The target is D-aminoacyl-tRNA deacylase from Pseudidiomarina halophila.

Target sequence: MKALLQRVTKAQVDIEGKTVGSIDQGLLILLGITPTDTAADAEKLAARVAGYRIFSDADDKMNLSLSDINGAALIVSQFTLAADTNSGRRPSFSTAAQPAHAEPLYRVFVEHLNYLGISVATGEFGADMQVSLTNDGPVTLLLDTEKN

Starting minibinder sequence: GLLDKEPRAIEKIAEVPDPAAGTVRETYQVQLVDKKGERWAYYEIMTWDAATDALVRLTINAERMYRI

Backbone model:
């Protein structure tokens, strides 16, 4: 399971011109789910995201986690992130999970972040979504449960 | 909808620089097959800052999927 983390001062998801989820300071998270992912992978990745030191302390060192700053997370599920980009630019048979497999695991990830005390917002799985953000940094990280 | 389909391929079909905005827009076609064997596609569009490679915008058109 992959999570692309984008450090933000603000982010939101709009559907049909209406904001359905928004955050102030925190992380925009693009979640990519593969066919072999499990609920345990979703919980493990959520815990790694919550505790990942990606925010600057008073000395400008990235020593603070999302939990440490009381930041929020905006989670968006995306198929492109799960795709095997190492196969080049040609069409590949997808490494992305089927939507019926991915949706429950997306919910596990979101629910586990909330269980860990993170304020969460989401879009709608399978909807037409416009995601906009204000970068903080920028700082971008990719976490992958298969790569530690 | 999306939930009754199986992904078959994800292809980057466009990469469009916008020097005035300082961005690069990547368009990915997500291809799916339904239970009747009919093929469908929709777009995921990622806009990146060209200097920093940071995400600027994401568009997902999953409800606008079309037969291919």
């Amino acid at each position: 399971m992959k999570a692309l983390l984008q450090r933000v001062t603000k982010a939101q998801v709009d559907i049909e011109g209406k904001t359905v989820g928004s955050i102030d300071q925190g992380l925009l998270i693009l979640l990519g789910i593969t066919p072999t992912d499990t609920a345990a992978d979703a919980e493990k990745l959520a815990a790694r995201v919550a505790g990942y030191r990606i925010f600057s302390d008073a000395d400008d060192k990235m020593n603070l986690s999302l939990s440490d700053i009381n930041g929020a997370a905006l989670i968006v599920s995306q198929f492109t992130l799960a795709a095997d980009t190492n196969s080049g630019r040609r069409p590949s048979f997808s490494t992305a999970a089927q939507p019926a497999h991915a949706e429950p695991l997306y919910r596990v990830f979101v629910e586990h972040l909330n269980y860990l005390g993170i304020s969460v917002a989401t879009g709608e799985f399978g909807a037409d979504m416009q995601v906009s953000l204000t970068n903080d940094g920028p700082v971008t990280l990719l976490l992958d449960t298969e790569k530690n | 909808g999306l939930l009754d389909k199986e992904p078959r391929a994800i292809e980057k079909i466009a990469e469009v620089p916008d020097p005035a905005a300082g961005t690069v827009r990547e368009t990915y076609q997500v291809q799916l097959v339904d239970k009747k064997g009919e093929r469908w596609a929709y777009y995921e569009i990622m806009t990146w800052d060209a200097a920093t490679d940071a995400l600027v915008r994401l568009t997902i058109n999953a409800e606008r999927m079309y037969r291919i």

All structures here are computed, and every binding outcome is a prediction drawn from them rather than a measurement.

Problem: Characterise the binding outcome of mutating the binder's Gly1 to Ser and Glu63 to Lys.

Solution: Predicted binding improves, making this the best design so far, which the next variant builds on and is compared with. Position 1 makes no lasting contact either way. Loop residue Glu63 sits near the target's Asp128, also negative. Lys keeps the backbone hydrogen bond to Asp128 and adds contact with target Gly126, so relief of charge repulsion is a likely cause.

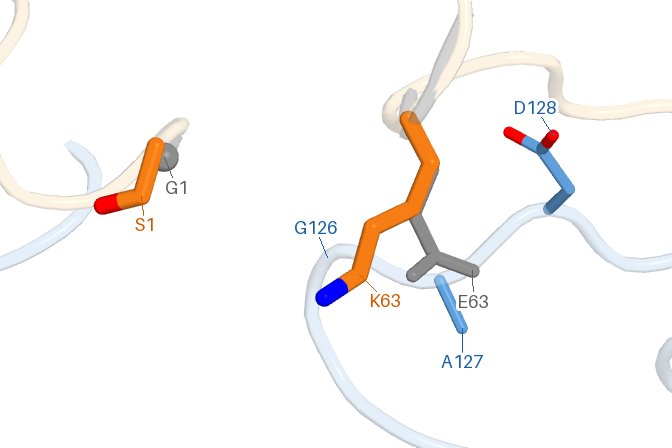
Glu63 to Lys and Gly1 to Ser, with target Gly126, Ala127 and Asp128 (old side chains gray, new orange, target blue). In every panel, a dashed line is a polar contact in that particular model; the description keeps to bonds found in a majority of the models.

Problem: Would Tyr42 to Phe with Leu58 to Gly help or hurt?

Solution: The pair is predicted to hurt and is dropped. Phe42 lies closer against target Phe79, but Gly58 keeps only its strand's backbone pairing with target Val131. Losing leucine's hydrophobic contact with target Leu30 and Val131 probably outweighs the gain.

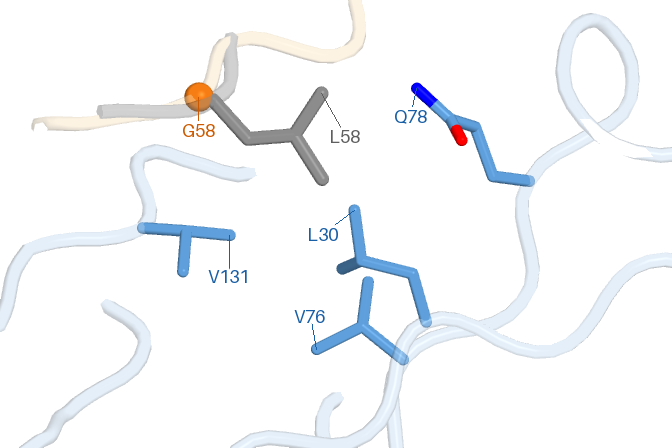
Leu58 to Gly, with target Leu30, Val76 and Val131.

Problem: Only variants predicted to bind better are kept. Does Thr52 to Tyr with Arg64 to Ala qualify?

Solution: It doesn't; predicted binding falls sharply, and no reliable bound structure emerges. In the binder's loops, Thr52 rests on target Pro138 and Arg64 forms a salt bridge with target Asp128. Alanine cannot make that bridge and tyrosine may be too bulky; either could be responsible.

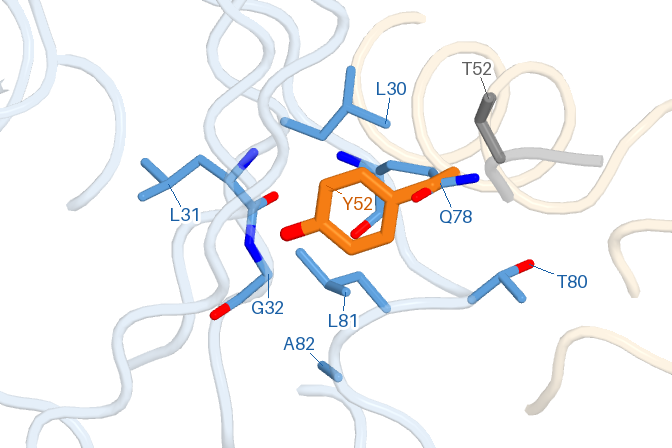
Thr52 to Tyr, overlaid on the earlier pose, with target Leu30, Gln78 and Thr80.

Problem: Summarise the binding consequence of Leu2 to Phe with Leu3 to Tyr.

Solution: Predicted binding is essentially unaltered, so both leucines stay. In this loop, Phe2 adds target Phe125 and Gly126 to its contacts with Phe79 and Pro99, while Tyr3 gains hydrogen bonds to target Glu103 and the Phe125 backbone. Leucine apparently covers this largely hydrophobic patch well enough.

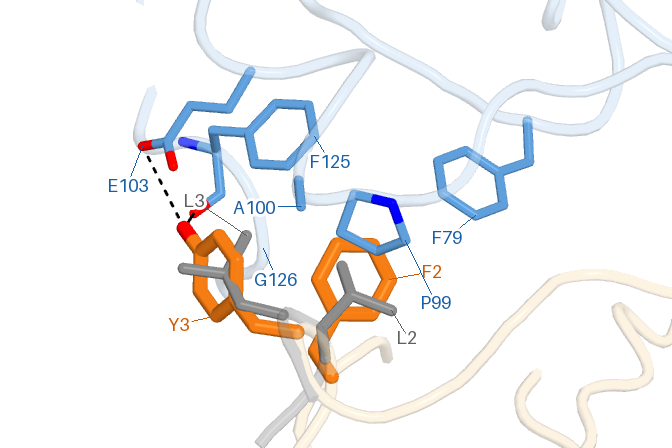
Leu2 to Phe and Leu3 to Tyr, with target Phe79, Pro99, Glu103 and Phe125.

Problem: Might Glu11 to Leu with Gln31 to Met be expected to bind more poorly?

Solution: Yes, far poorer binding is expected, and both are discarded. Strand residue 11 meets target Arg89, Arg90 and Pro91 before and after, and position 31 has no stable contact. The contacts do not explain the drop.

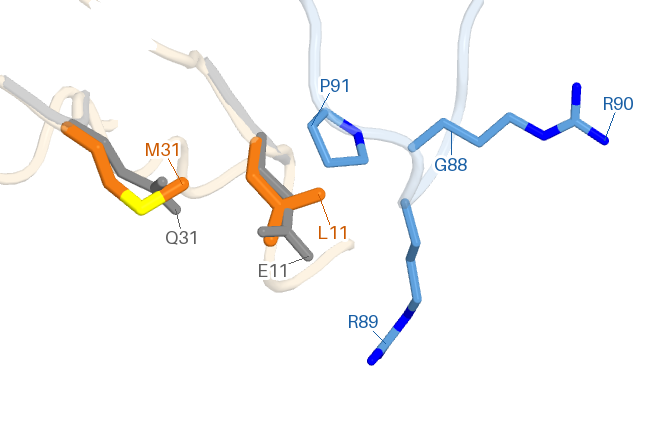
Glu11 to Leu and Gln31 to Met, with target Arg89, Arg90 and Pro91.

Problem: Characterise the binding outcome of Arg57 to Lys with Ala62 to Arg.

Solution: Predicted binding is badly impaired, so neither is kept. Strand position 57 only grazes the target either way, and loop residue Arg62 retains alanine's contacts with target Gly126 and Asp128. Binder Leu3 loses target Phe125 and binder Lys63 loses Gly126, hinting at a disturbed fit, but the cause is unclear.

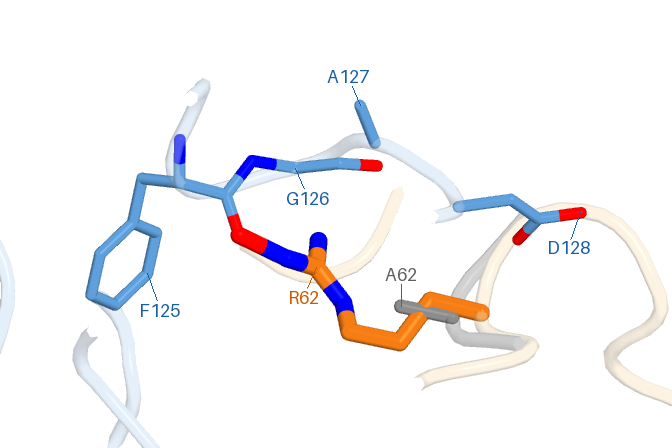
Ala62 to Arg, with target Phe125, Gly126, Ala127 and Asp128.

Problem: Would Glu44 to Gln with Leu58 to Phe help or hurt?

Solution: Neither, by prediction, and the pair is set aside. Strand residue Glu44 hydrogen-bonds to target Thr80 and the backbone of Phe79 and Thr80; Gln bonds only to target Gln78. Phe58 keeps leucine's contacts and also reaches target Val76. A hydrophobic gain may offset a polar loss, or both may matter little.

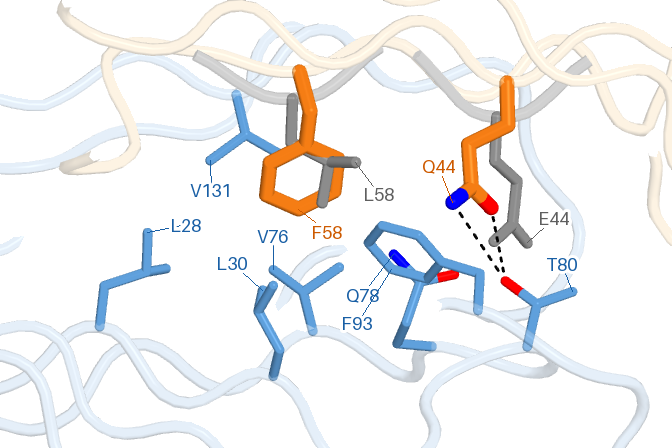
Leu58 to Phe and Glu44 to Gln, with target Leu30, Val76, Gln78 and Thr80.

Problem: Does Pro7 to Ile with Lys63 to Gly qualify as an improvement?

Solution: It qualifies; predicted binding rises, and both carry forward. In the first strand, Ile7 keeps contact with target Pro99, reaches Phe79 and makes a backbone hydrogen bond to Gln98. Gly63 trades side-chain contacts for a backbone pairing with target Gly126, perhaps through its flexibility. Credit cannot be divided, but position 63 evidently needs no positive charge.

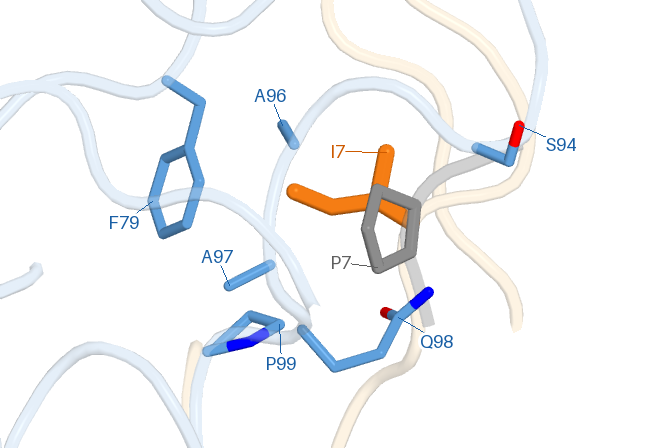
Pro7 to Ile, with target Phe79, Gln98 and Pro99.

Problem: Summarise the binding consequence of Ile7 to Thr with Lys12 to Gly.

Solution: Predicted binding is greatly reduced, with no dependable pose, and the variant is dropped. Threonine offers less hydrophobic surface to target Phe79 and Pro99. Lys12 only brushes target Gly88, but glycine could destabilise the binder's strand.

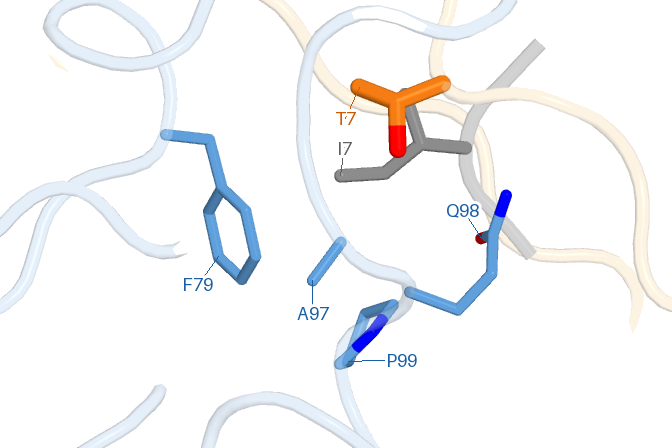
Ile7 to Thr, overlaid on the earlier pose, with target Phe79, Gln98 and Pro99.

Problem: Might Leu55 to Glu with Ile60 to Leu be expected to bind more poorly?

Solution: Yes, much more poorly; the model cannot place the binder with confidence, and both are discarded. Loop residue Leu55 touches target Leu30, where a charge would plausibly be unwelcome. Ile60 pairs with and rests against target Met129, and leucine may suit that strand less well.

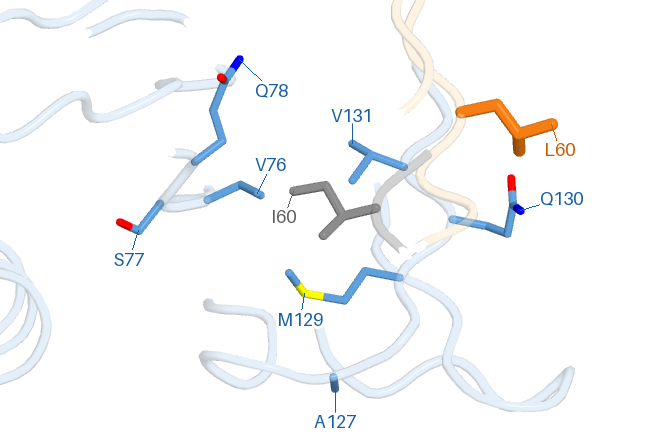
Ile60 to Leu, overlaid on the earlier pose, with target Gln78, Met129 and Val131.

Problem: Characterise the binding outcome of Glu11 to Arg with Lys12 to Glu.

Solution: Predicted binding is about unchanged, and neither is adopted. Position 11 exchanges contact with target Pro91 for a glancing touch on Arg90, and position 12 leaves target Gly88. Tolerance of both reversals suggests that neither original charge is essential.

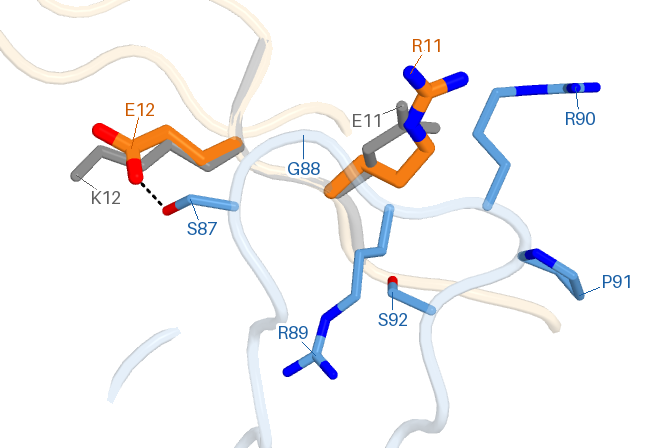
Glu11 to Arg and Lys12 to Glu, with target Gly88, Arg90 and Pro91.

Problem: Would Glu26 to Leu with Met46 to Lys help or hurt?

Solution: They are predicted to help, and both join the best design so far. Strand residue Met46 merely rests on target Thr80, whereas lysine's amine can hydrogen-bond to both Gln78 and Thr80. This polar match is the likelier cause, though position 26, without lasting target contact, could act indirectly.

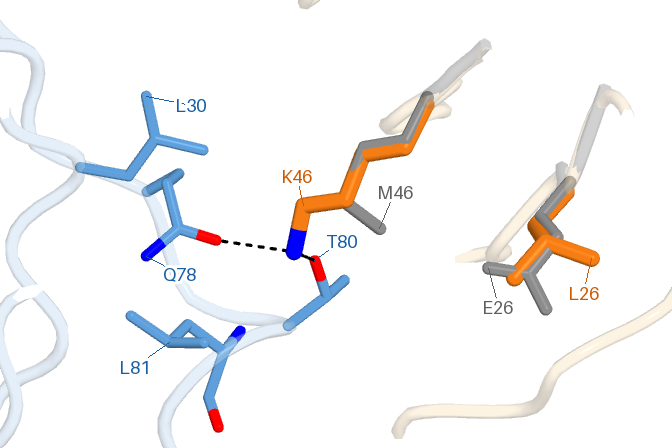
Met46 to Lys and Glu26 to Leu, with target Gln78 and Thr80.

Problem: Does Ile10 to Leu with Tyr28 to Arg qualify as an improvement?

Solution: It doesn't; predicted binding collapses, leaving no trustworthy pose. From their strands, Ile10 contacts target Phe79 and Ala83, and Tyr28 covers target Thr80 and Pro91. Changing the branching of one and replacing the other's ring with a charge may spoil this fit.

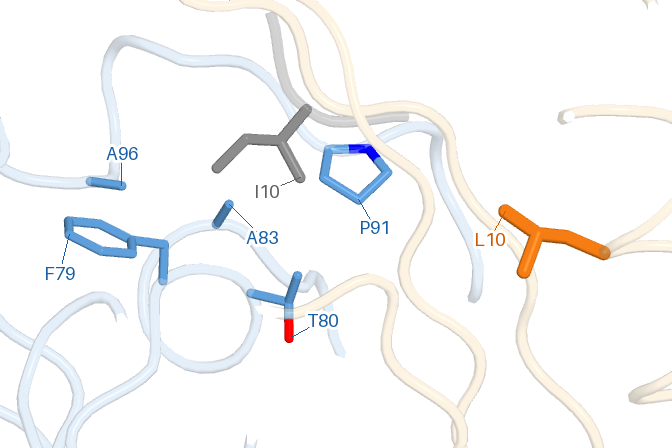
Ile10 to Leu, overlaid on the earlier pose, with target Phe79, Thr80 and Ala83.

Problem: Summarise the binding consequence of Arg8 to Leu with Ile10 to Tyr.

Solution: Predicted binding is much reduced, and both are dropped. Position 8 skims target Phe93 either way. Tyr10 leaves target Phe79 for Thr80 and Pro91, while binder Glu44 loses its hydrogen bonds to the target backbone. The larger ring probably crowds this region.

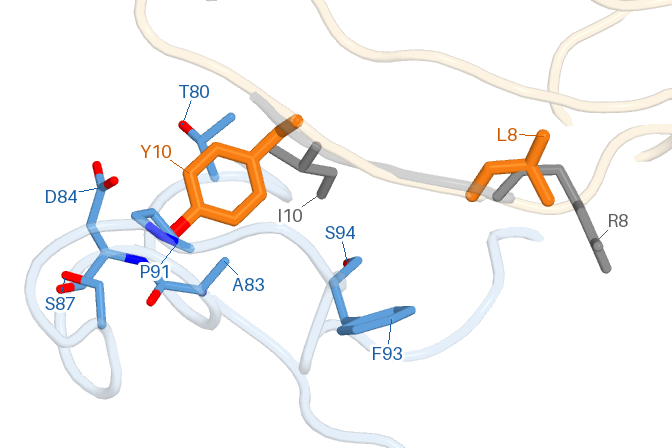
Ile10 to Tyr and Arg8 to Leu, with target Thr80, Ala83, Pro91 and Phe93.

Problem: Might Ile7 to Pro with Tyr28 to Val be expected to bind more poorly?

Solution: Yes, poorer binding is expected, so neither stays. Pro7 still touches target Phe79 but loses Pro99 and the hydrogen bond to Gln98, which it has no backbone NH to donate. Val28 seems too short to reach target Thr80 and Pro91. Both losses may contribute.

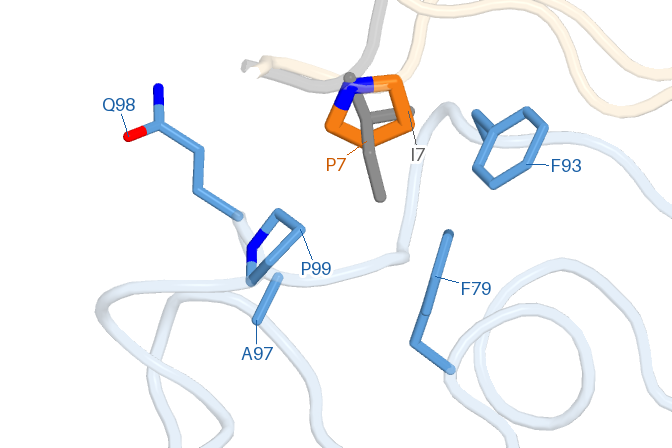
Ile7 to Pro, with target Phe79, Phe93, Gln98 and Pro99.

Problem: Characterise the binding outcome of Ile7 to Gln with Glu44 to Arg.

Solution: Predicted binding is severely impaired, without a credible pose, and the pair is discarded. Gln7 brings a polar group to target Phe79 and Pro99. Arginine is longer than Glu44 and cannot accept its hydrogen bonds around target Thr80, so either mutation could explain the result.

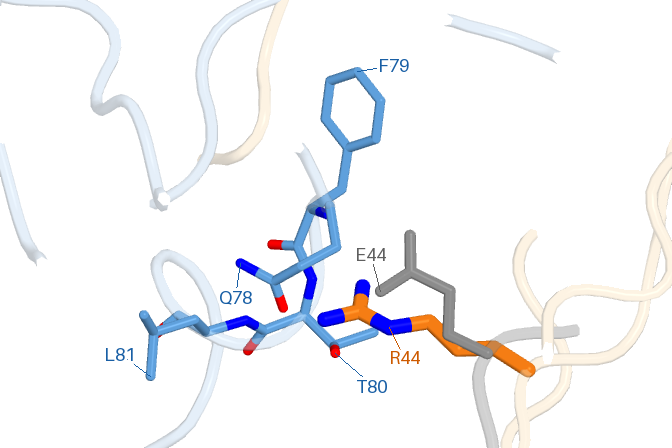
Glu44 to Arg, overlaid on the earlier pose, with target Gln78, Phe79 and Thr80.

Problem: Would Tyr28 to Arg with Leu58 to Ala help or hurt?

Solution: They are predicted to hurt greatly; no convincing complex forms, and neither is kept. Alanine probably underfills the space by target Leu30 and Val131, and Arg28 again removes the ring from target Thr80 and Pro91. Neither mutation is tested alone.

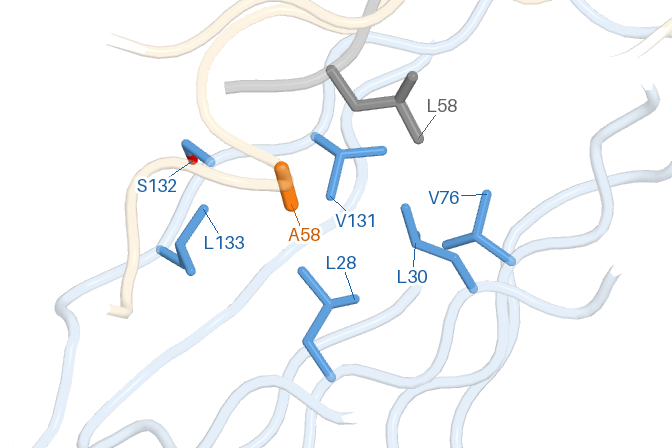
Leu58 to Ala, overlaid on the earlier pose, with target Leu28, Leu30 and Val131.

The best design overall carries Gly1 to Ser, Pro7 to Ile, Glu26 to Leu, Met46 to Lys and Glu63 to Gly, and is predicted to bind far better than the start.

Final sequence: SLLDKEIRAIEKIAEVPDPAAGTVRLTYQVQLVDKKGERWAYYEIKTWDAATDALVRLTINAGRMYRI

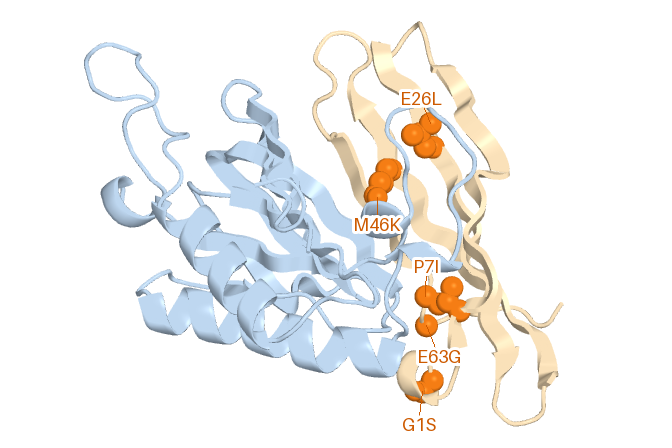
The final complex, with the target pale blue, the binder pale orange and side chains changed from the start as orange spheres.

The predictions favor a binder whose residues 58 and 60 pair by their backbones with target Val131 and Met129, with Leu or Phe at 58 and Leu55 covering target Leu30. Beside target Asp128, they favor Ala62, Gly63 and the Arg64 salt bridge. Around target Phe79 and Pro99, they favor hydrophobic residues at 2 and 3 and isoleucine at 7 and 10, with Tyr28 over neighbouring Thr80 and Pro91. Target Gln78 and Thr80 suit hydrogen-bonding partners such as binder Glu44 and Lys46.

Because mutations come in pairs, the warnings are tentative. The predictions argue against an acid at binder position 63, small residues at 58, polar residues or proline at 7, replacing Ile10 or Tyr28, and arginine at 44 or 62.